The binder covers a stretch of β-strands and connecting loops on a phage tail terminator family protein, a surface that mixes aromatic and other nonpolar side chains with several arginines. It is a 63-residue minibinder, mostly helical, with a short strand near its N terminus. All structures and effects on binding here are computed estimates, and none has been tested by experiment.

Target sequence: MITVNDMRIGVVSALERLFPDVPVNSEGSGQGTRGPCLHVELASVSQVRIFGRRYKRTHSFVIRYIPGESTQASNDEFHGKGERLCEGLELIEAGGGLCRGSDMKYEIAEGVLHFSVNYGFHVMREQAQGTKMRHLEQEGTVKDG

Starting binder: DYYYLTPEELAAQLYAGLDAVKKGEKPPDNEFENEQDIKAAEKLVKEDPEIYEFYEKVKKENQ

Predicted complex (target, then binder):
Amino acid sequence: MITVNDMRIGVVSALERLFPDVPVNSEGSGQGTRGPCLHVELASVSQVRIFGRRYKRTHSFVIRYIPGESTQASNDEFHGKGERLCEGLELIEAGGGLCRGSDMKYEIAEGVLHFSVNYGFHVMREQAQGTKMRHLEQEGTVKDG
Amino acid sequence: DYYYLTPEELAAQLYAGLDAVKKGEKPPDNEFENEQDIKAAEKLVKEDPEIYEFYEKVKKENQ
């Protein structure tokens, strides 16, 4: 089972790997440090029914790179961070699975890099009396995996 | 509670349901009981590249 918090942890972990020298702060835990930081905000979670008990859950993240007070970032540095984010967040691990990022964009405003990415996956609602047959038992194990 | 549905598993469910509907057979899940559910399933196959890829693979394996 993948939770909303699993997605948040996955994004934070990916950023820590991508920028090990930059502190990562999640929503509600920011601090006024003098050094550069990355702030992660889960801006929204949508869950849209596709049909039956099948839903698409999409997590929209805003990641902000805030340079330190004594560090003046050039446009070259901001674009370098932006390109690194696009590459590094394309595929992340969350809740024991791989999630592909989509709808990536970034912009530079007010001395801050704002990066947006979505992570989505399908979920199925559990029923108390057990699930209707959805098994791949017919041909699912034939070499194709 | 909700559980994760992999793209491959979802594609197999979509193929099984849509194929049953095409043949006039009873679909394996009551989620294919009306035209709206069938259209939603067809739309998902068409619009999700990863689902489409797995769906076409399942389709070829069943020809």

Each candidate carries mutations made in the current lead, which at first is this starting binder.

Does changing Tyr3 to Arg and Thr6 to Ser make the binder stickier to the target? Yes, it is predicted to be stickier. Arg3 keeps the tyrosine's backbone hydrogen bond to target Met124 and adds a salt bridge to target Glu126. Position 6 has no lasting contact either way, so the charge pair is the likelier cause, though it is not isolated. This candidate becomes the current lead.

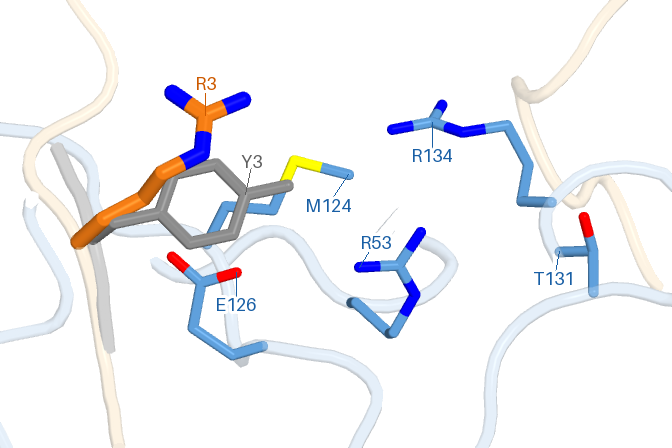
Tyr3 to Arg, with the old side chain gray, the new one orange, and target residues including Met124 and Glu126 blue. In every panel, a dashed line is a polar contact in that particular model; the text goes by what most predictions agree on, which may be fewer bonds.

Do Glu31 to Phe, Asp37 to Tyr and Asp48 to Gln weaken the interaction? Yes, the predicted interaction weakens greatly. In the lead, Glu31 pairs with target Arg53 and Arg54, and Asp37 with target Arg49, while Asp48 only grazes the target. The candidate cannot be placed reliably, so its contacts are unknown, but removing acids that face arginines is a plausible cost.

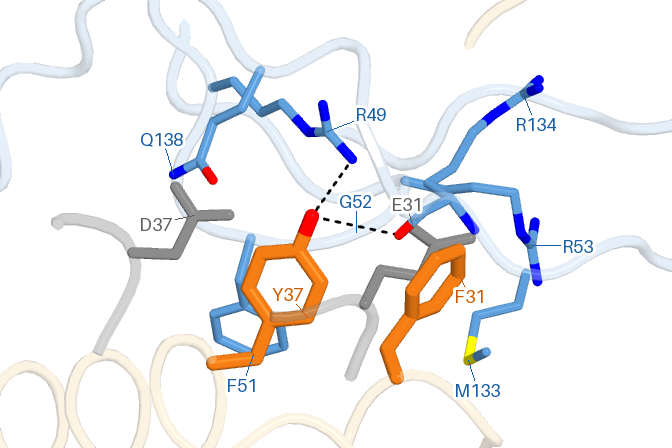
Glu31 to Phe and Asp37 to Tyr, with target Arg49, Phe51 and Arg53.

How does predicted affinity change with Arg3 to Asn, Gln13 to Glu and Phe32 to Met? It holds steady. Asn3 trades the salt bridge for hydrogen bonds to target Glu126 and Met1, Glu13 turns a hydrogen bond with target Arg54 into a salt bridge, and Met32 still rests against target Phe51. Gains and losses may cancel, and the lead stays.

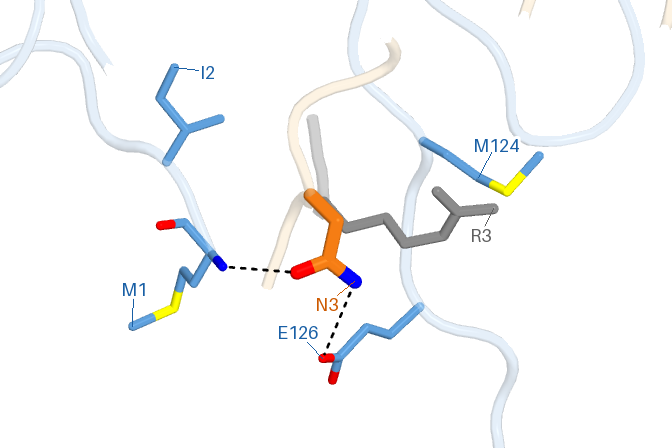
Arg3 to Asn, with target Met1, Ile2, Met124 and Glu126.

After Asp1 to Ser, Tyr4 to Phe and Glu8 to Lys, how well does the binder bind? Probably better than before, according to the prediction. Ser1 replaces an acid beside target Glu126 with a hydrogen-bond partner, which may relieve repulsion. Phe4 stays against target Phe121 but leaves target Ile2, and position 8 remains off the interface. Binder Tyr2 also gains a backbone bond to target Ile2 and contact with target Arg57. The mutations share the credit, and all enter the current lead.

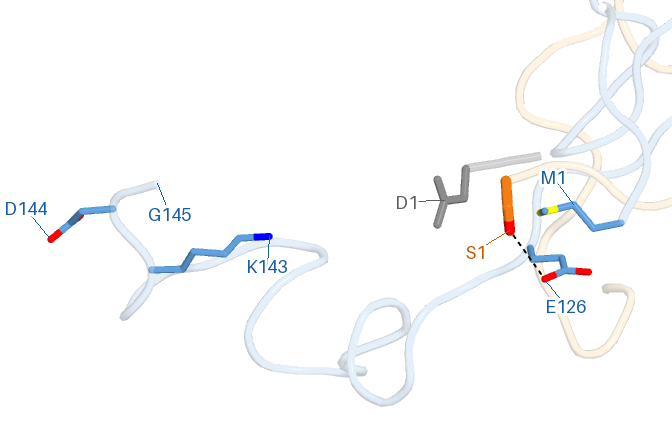
Asp1 to Ser, with target Met1 and Glu126.

Is the variant with Tyr2 to Trp and Phe4 to Trp predicted to bind more strongly? No, it appears to bind more weakly. Trp2 keeps much of the tyrosine's packing but loses hydrogen bonds to target Gln47 and Ile2, along with contact with target Arg57. Trp4 simply meets target Phe121 as before. The larger rings seem to offer nothing in return.

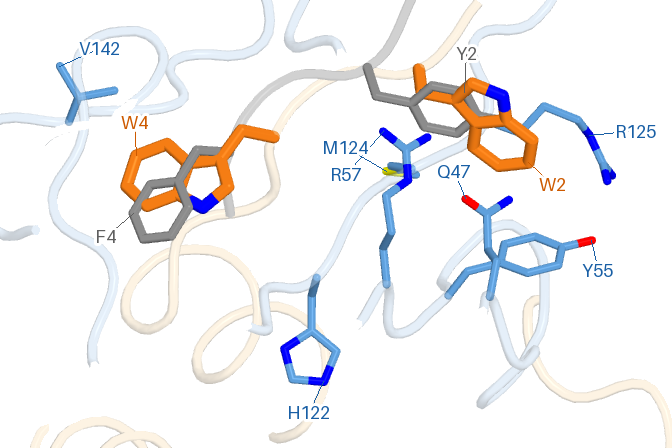
Tyr2 to Trp and Phe4 to Trp, with target Gln47, Tyr55, Arg57 and His122.

Do Phe4 to Tyr, Leu44 to Phe and Asp48 to Lys weaken the interaction? Yes, the modelled interaction is far weaker. Tyr4 still touches target Phe121, Phe44 adds target Ile50 to its contact with target His122, and Lys48 has no regular partner. Elsewhere, binder Glu33 loses its salt bridge to target Arg49, and binder Asp37 leaves target Phe51. Extra bulk at position 44 may unsettle the second helix, but the causes cannot be separated.

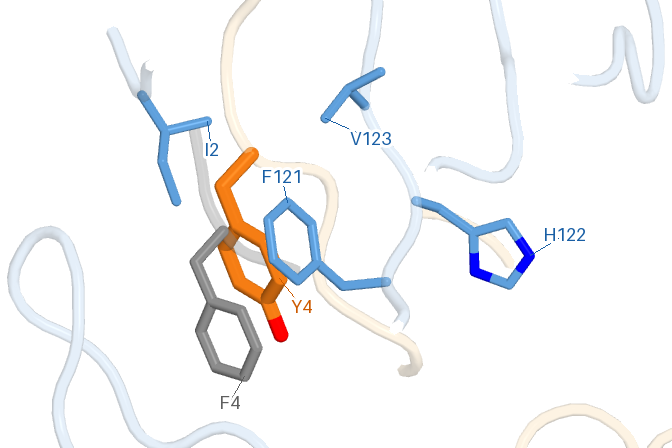
Phe4 to Tyr, with target Ile2, Phe121, His122 and Val123.

What happens to predicted affinity with Leu5 to Ile and Phe32 to Glu? It stays about level. Ile5 retains the backbone bond to target His122 but leaves target Arg54, which binder Leu10 and Gln13 now lean against. Glu32 gives up target Phe51 and only brushes target Arg49. Binder Glu31 and Glu33 lose salt bridges, so the new packing may be compensating. The lead is unchanged.

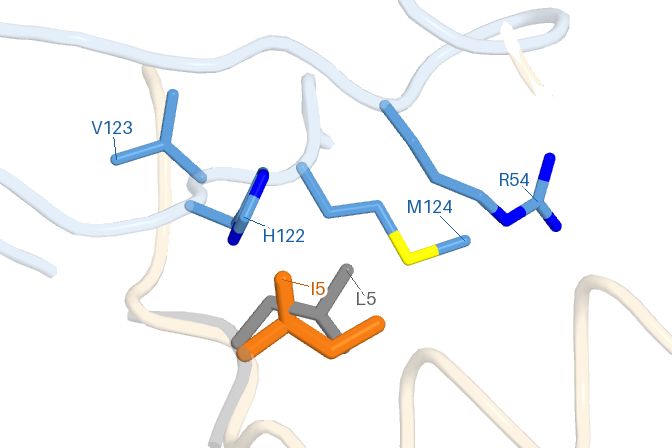
Leu5 to Ile, with target Arg54, His122, Val123 and Met124.

After Tyr2 to Trp and Leu44 to Phe, how well does the binder bind? It is expected to bind much less well. Trp2 keeps the backbone bond to target Ile2 this time, yet again loses the hydrogen bond to target Gln47 and contact with target Arg57. Phe44 moves from target His122 to Ile50, while binder Asp37 and Ala41 come off target Phe51. Either mutation could contribute.

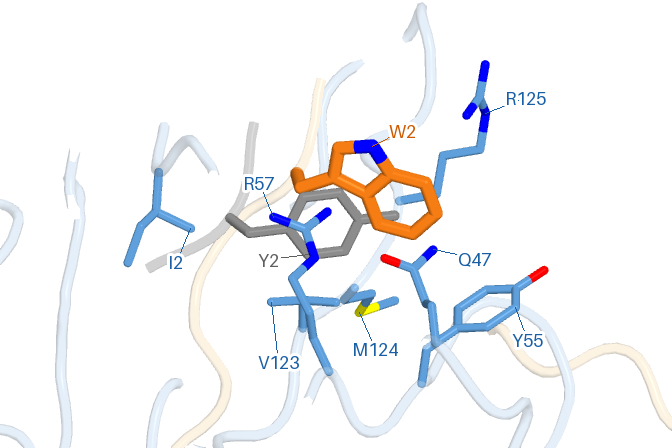
Tyr2 to Trp, with target Ile2, Gln47, Tyr55 and Arg57.

Is the variant with Arg3 to Gln, Leu5 to Ile and Phe32 to Asn predicted to bind more strongly? No, it appears comparable. Gln3 hydrogen-bonds to target Glu126, Ile5 stays against target His122 and Val123, and both keep their backbone bonds. Asn32 leaves target Phe51, again suggesting that a ring at position 32 is dispensable. These mutations are not carried forward.

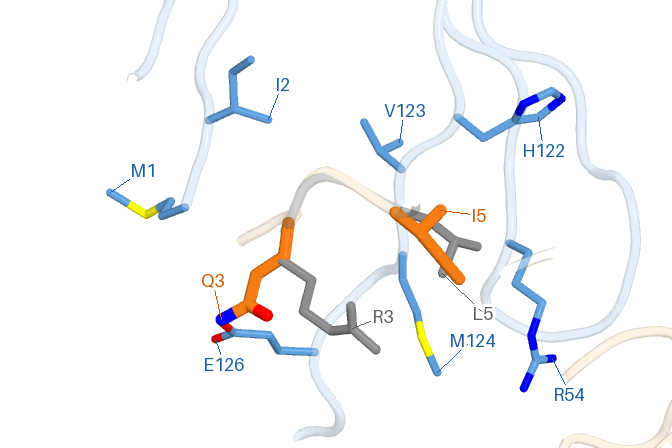
Arg3 to Gln and Leu5 to Ile, with target His122, Val123, Met124 and Glu126.

Do Leu5 to Phe, Leu10 to Arg and Glu33 to Met make the binder stickier? No, it is predicted to be far less sticky. In the lead, both leucines lie against target His122, and Glu33 pairs with target Arg49. No dependable arrangement emerges for the candidate. Crowding, or added positive charge near the target's arginines, is therefore only a guess at the cause.

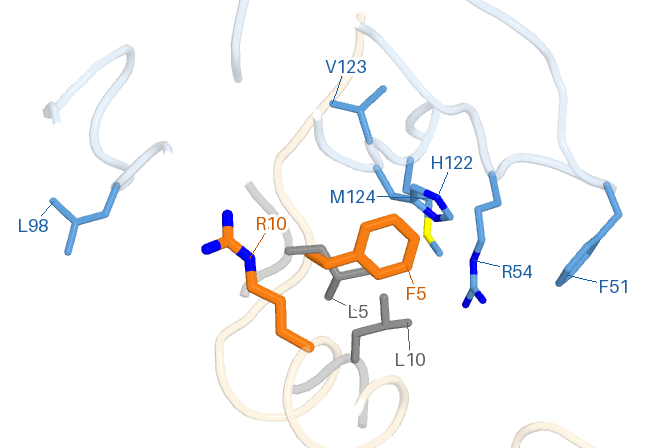
Leu5 to Phe and Leu10 to Arg, with target Phe51, Arg54 and His122.

Do Tyr2 to Trp and Leu5 to Ala weaken the interaction? Yes, the computed interaction weakens. Trp2 lacks the hydrogen bonds to target Gln47 and Ile2 and the contact with target Arg57. Ala5 holds its backbone bond and touches target Met124, but no longer reaches target Arg54 or Val123. Lost polar bonds and thinner packing may both matter.

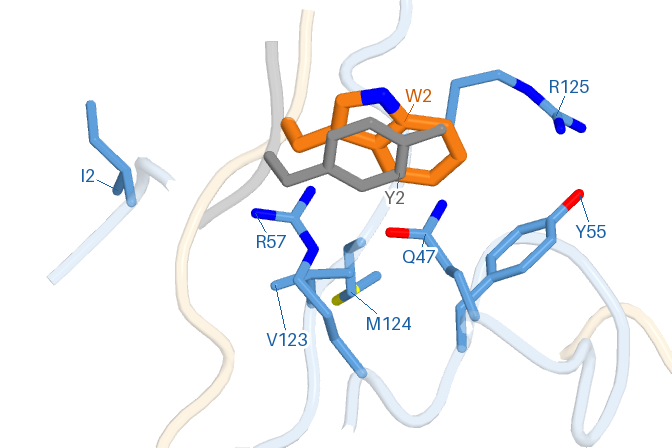
Tyr2 to Trp, with target Gln47, Arg57, Val123 and Arg125.

How does predicted affinity respond to Leu10 to Phe and Ala40 to Leu? It falls. Phe10 keeps target His122 and also reaches target Phe51 and Arg54, while position 40 still only skims the surface. Binder Asp37 loses its salt bridge to target Arg49, which may outweigh the added packing.

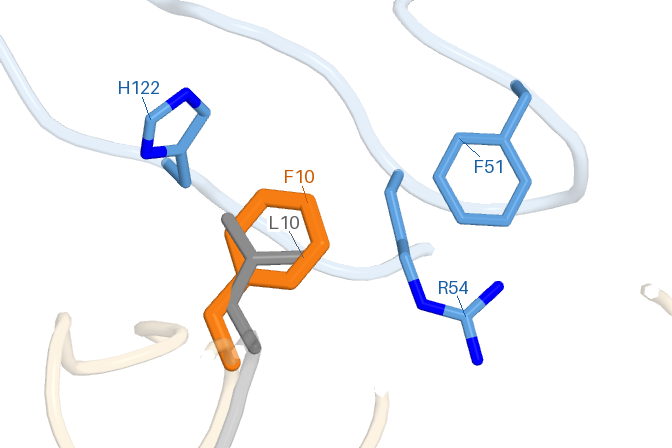
Leu10 to Phe, with target Phe51, Arg54 and His122.

After Ser1 to Phe, Asp37 to Trp and Leu44 to Gln, how well does the binder bind? Much less well, by the prediction. Phe1 cannot make the serine's side-chain hydrogen bond to target Glu126, although binder Arg3 now pairs with that acid. Gln44 hydrogen-bonds to target His122. Trp37 still touches target Phe51, but target Arg49 loses its salt bridges to binder positions 33 and 37, plausibly the main cost.

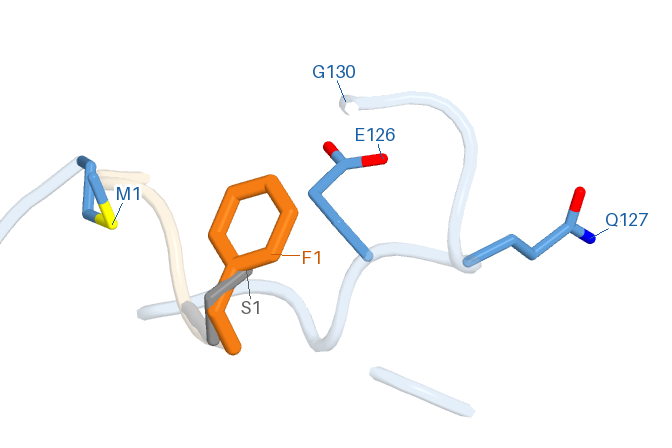
Ser1 to Phe, with target Met1, Glu126 and Gln127.

Is the variant with Leu14 to Ile and Asn30 to Asp predicted to bind more strongly? No, it looks about equal. In the first helix, Ile14 meets target Phe51 as the similarly nonpolar leucine does, and loop position 30 has no persistent contact. A new salt bridge between binder Asp29 and target Arg53 brings no evident gain, and the lead stands.

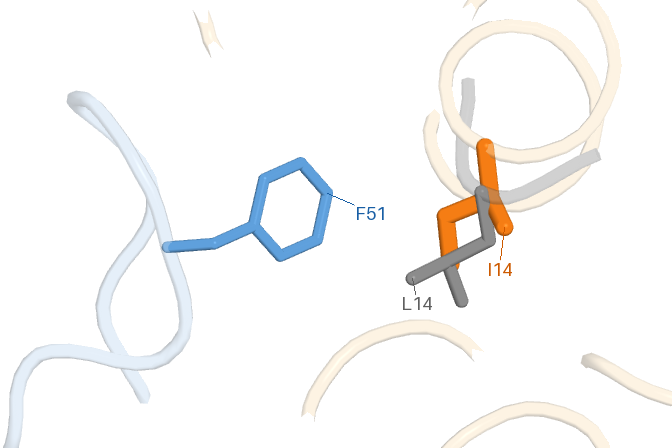
Leu14 to Ile, with target Phe51.

Do Tyr2 to Trp, Glu33 to Asp and Ile51 to Asp make the binder stickier? No, it is modelled as much less sticky. Trp2 again forfeits the hydrogen bond to target Gln47 and contact with target Arg57. Asp33 keeps its charge but loses target Arg49, perhaps because it is shorter. Binder position 51 lies off the interface in the third helix, where an acid replacing a nonpolar residue might disturb the fold, though the contacts cannot show this.

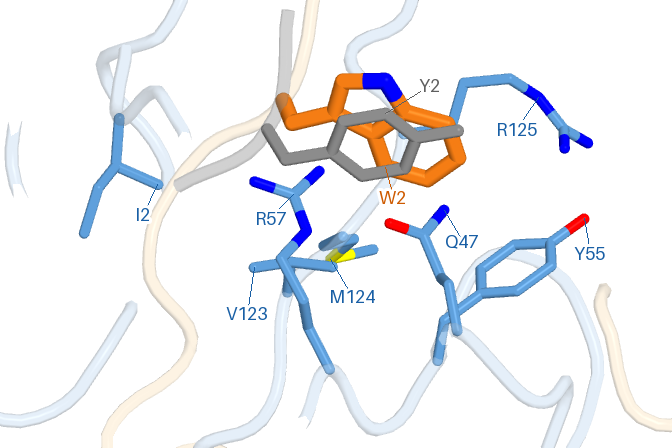
Tyr2 to Trp, with the old binder overlaid on the new pose beside target Gln47, Tyr55 and Arg57.

Do Phe4 to Tyr, Leu10 to Asn and Gln13 to Tyr weaken the interaction? Yes, it is predicted to weaken sharply. Tyr4 gains contacts, including a hydrogen bond to the backbone of target Ala94. Asn10 leaves target His122 to bond with target Arg54, and Tyr13 exchanges its hydrogen bond for packing. The whole binder shifts, with Leu14 losing target Phe51 and Asp37 losing target Arg49, so the new contacts seem to come at the expense of the overall fit.

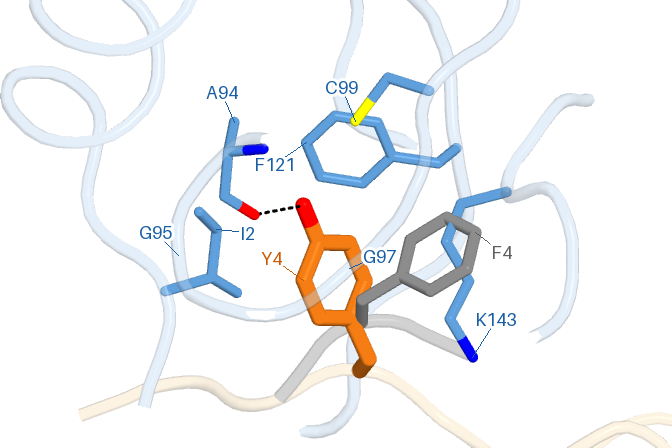
Phe4 to Tyr, with target Ile2, Ala94, Gly97, Cys99 and Phe121.

What change in predicted affinity follows Ala41 to Pro and Asp48 to Glu? It drops. Glu48 gains a salt bridge to target Lys56, but Pro41 loses the alanine's contact with target Phe51, and binder Glu33 parts from target Arg49. Proline cannot donate a backbone hydrogen bond and may distort the second helix.

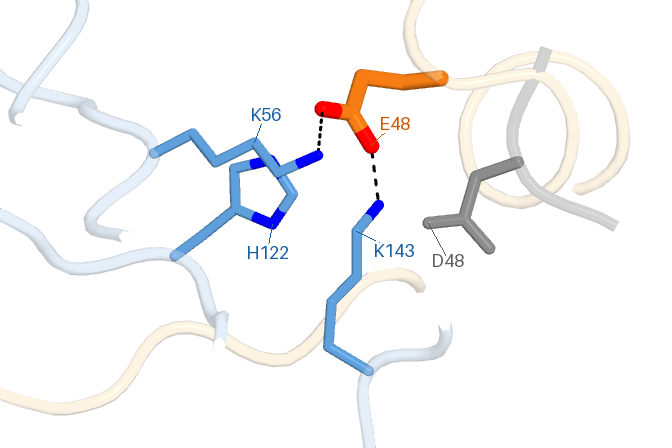
Asp48 to Glu, with target Lys56, His122 and Lys143.

After Arg3 to Leu and Asp37 to Gly, how well does the binder bind? Probably far less well, as modelled. Leu3 preserves the backbone bond to target Met124. Gly37 scarcely reaches target Phe51 and cannot pair with target Arg49, which also loses binder Glu33. Since position 3 accepts other replacements and glycine tends to loosen helices, position 37 is the stronger suspect.

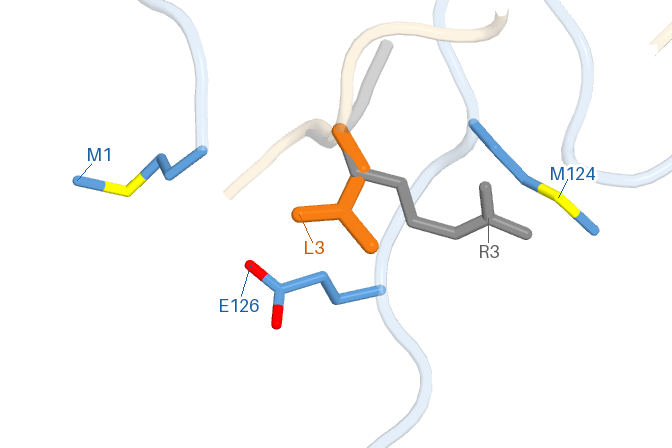
Arg3 to Leu, with target Met1, Met124 and Glu126.

Is the variant with Glu31 to Lys, Ala40 to Leu and Ala41 to Leu predicted to bind more strongly? No, it appears to bind far more weakly. Lys31 loses the salt bridge to target Arg54 and the backbone bond to target Gly52. Leu40 finds no partner, and Leu41 presses against target Ile50 and Phe51, while binder Glu33 and Asp37 both lose target Arg49. Charge reversal and crowding are each plausible causes.

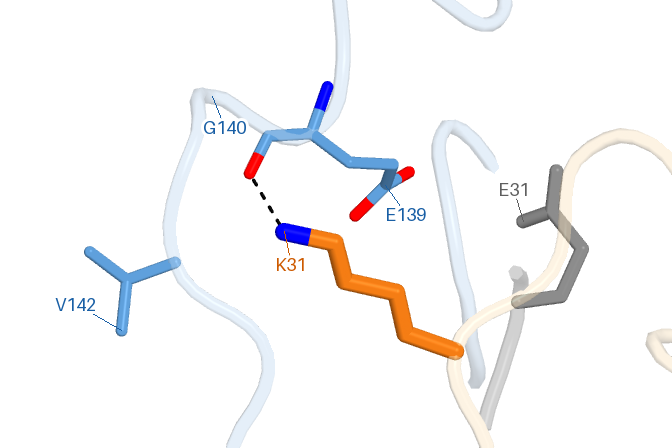
Glu31 to Lys, with the old binder overlaid on the new pose and target Glu139, Gly140 and Val142 drawn.

The best design overall is the fourth candidate, which differs from the start by Asp1 to Ser, Tyr3 to Arg, Tyr4 to Phe, Thr6 to Ser and Glu8 to Lys. It is predicted to bind far better than the starting binder, and its interface is modelled with confidence.

Final binder: SYRFLSPKELAAQLYAGLDAVKKGEKPPDNEFENEQDIKAAEKLVKEDPEIYEFYEKVKKENQ

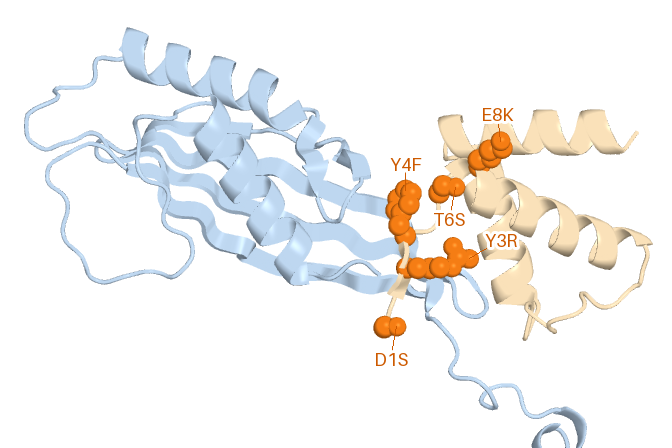
The whole final complex, with the target pale blue, the binder pale orange and the side chains that differ from the start as orange spheres.

Against this target, the predictions favor an N-terminal segment whose backbone pairs with target Ile2, His122, Met124 and Glu126. Along it, they favor a small neutral polar residue at position 1, tyrosine at 2 to bond with target Gln47, arginine or a polar amide at 3, phenylalanine at 4 against target Phe121, and leucine or isoleucine at 5.

Beyond that segment, they favor modest nonpolar side chains, with binder Leu10 and Leu44 against target His122, and binder Leu14 (or isoleucine) and Ala41 around target Phe51. Acids complete the interface: binder Glu31 faces target Arg54, and binder Glu33 and Asp37 face target Arg49. Glutamine or glutamate suits binder position 13, and position 32 is permissive.

The predictions disfavor candidates that remove those acids, put tryptophan at position 2, enlarge the helix residues facing the target, or place proline or glycine in the second helix. Because every candidate combines mutations, these preferences for single positions remain inferences.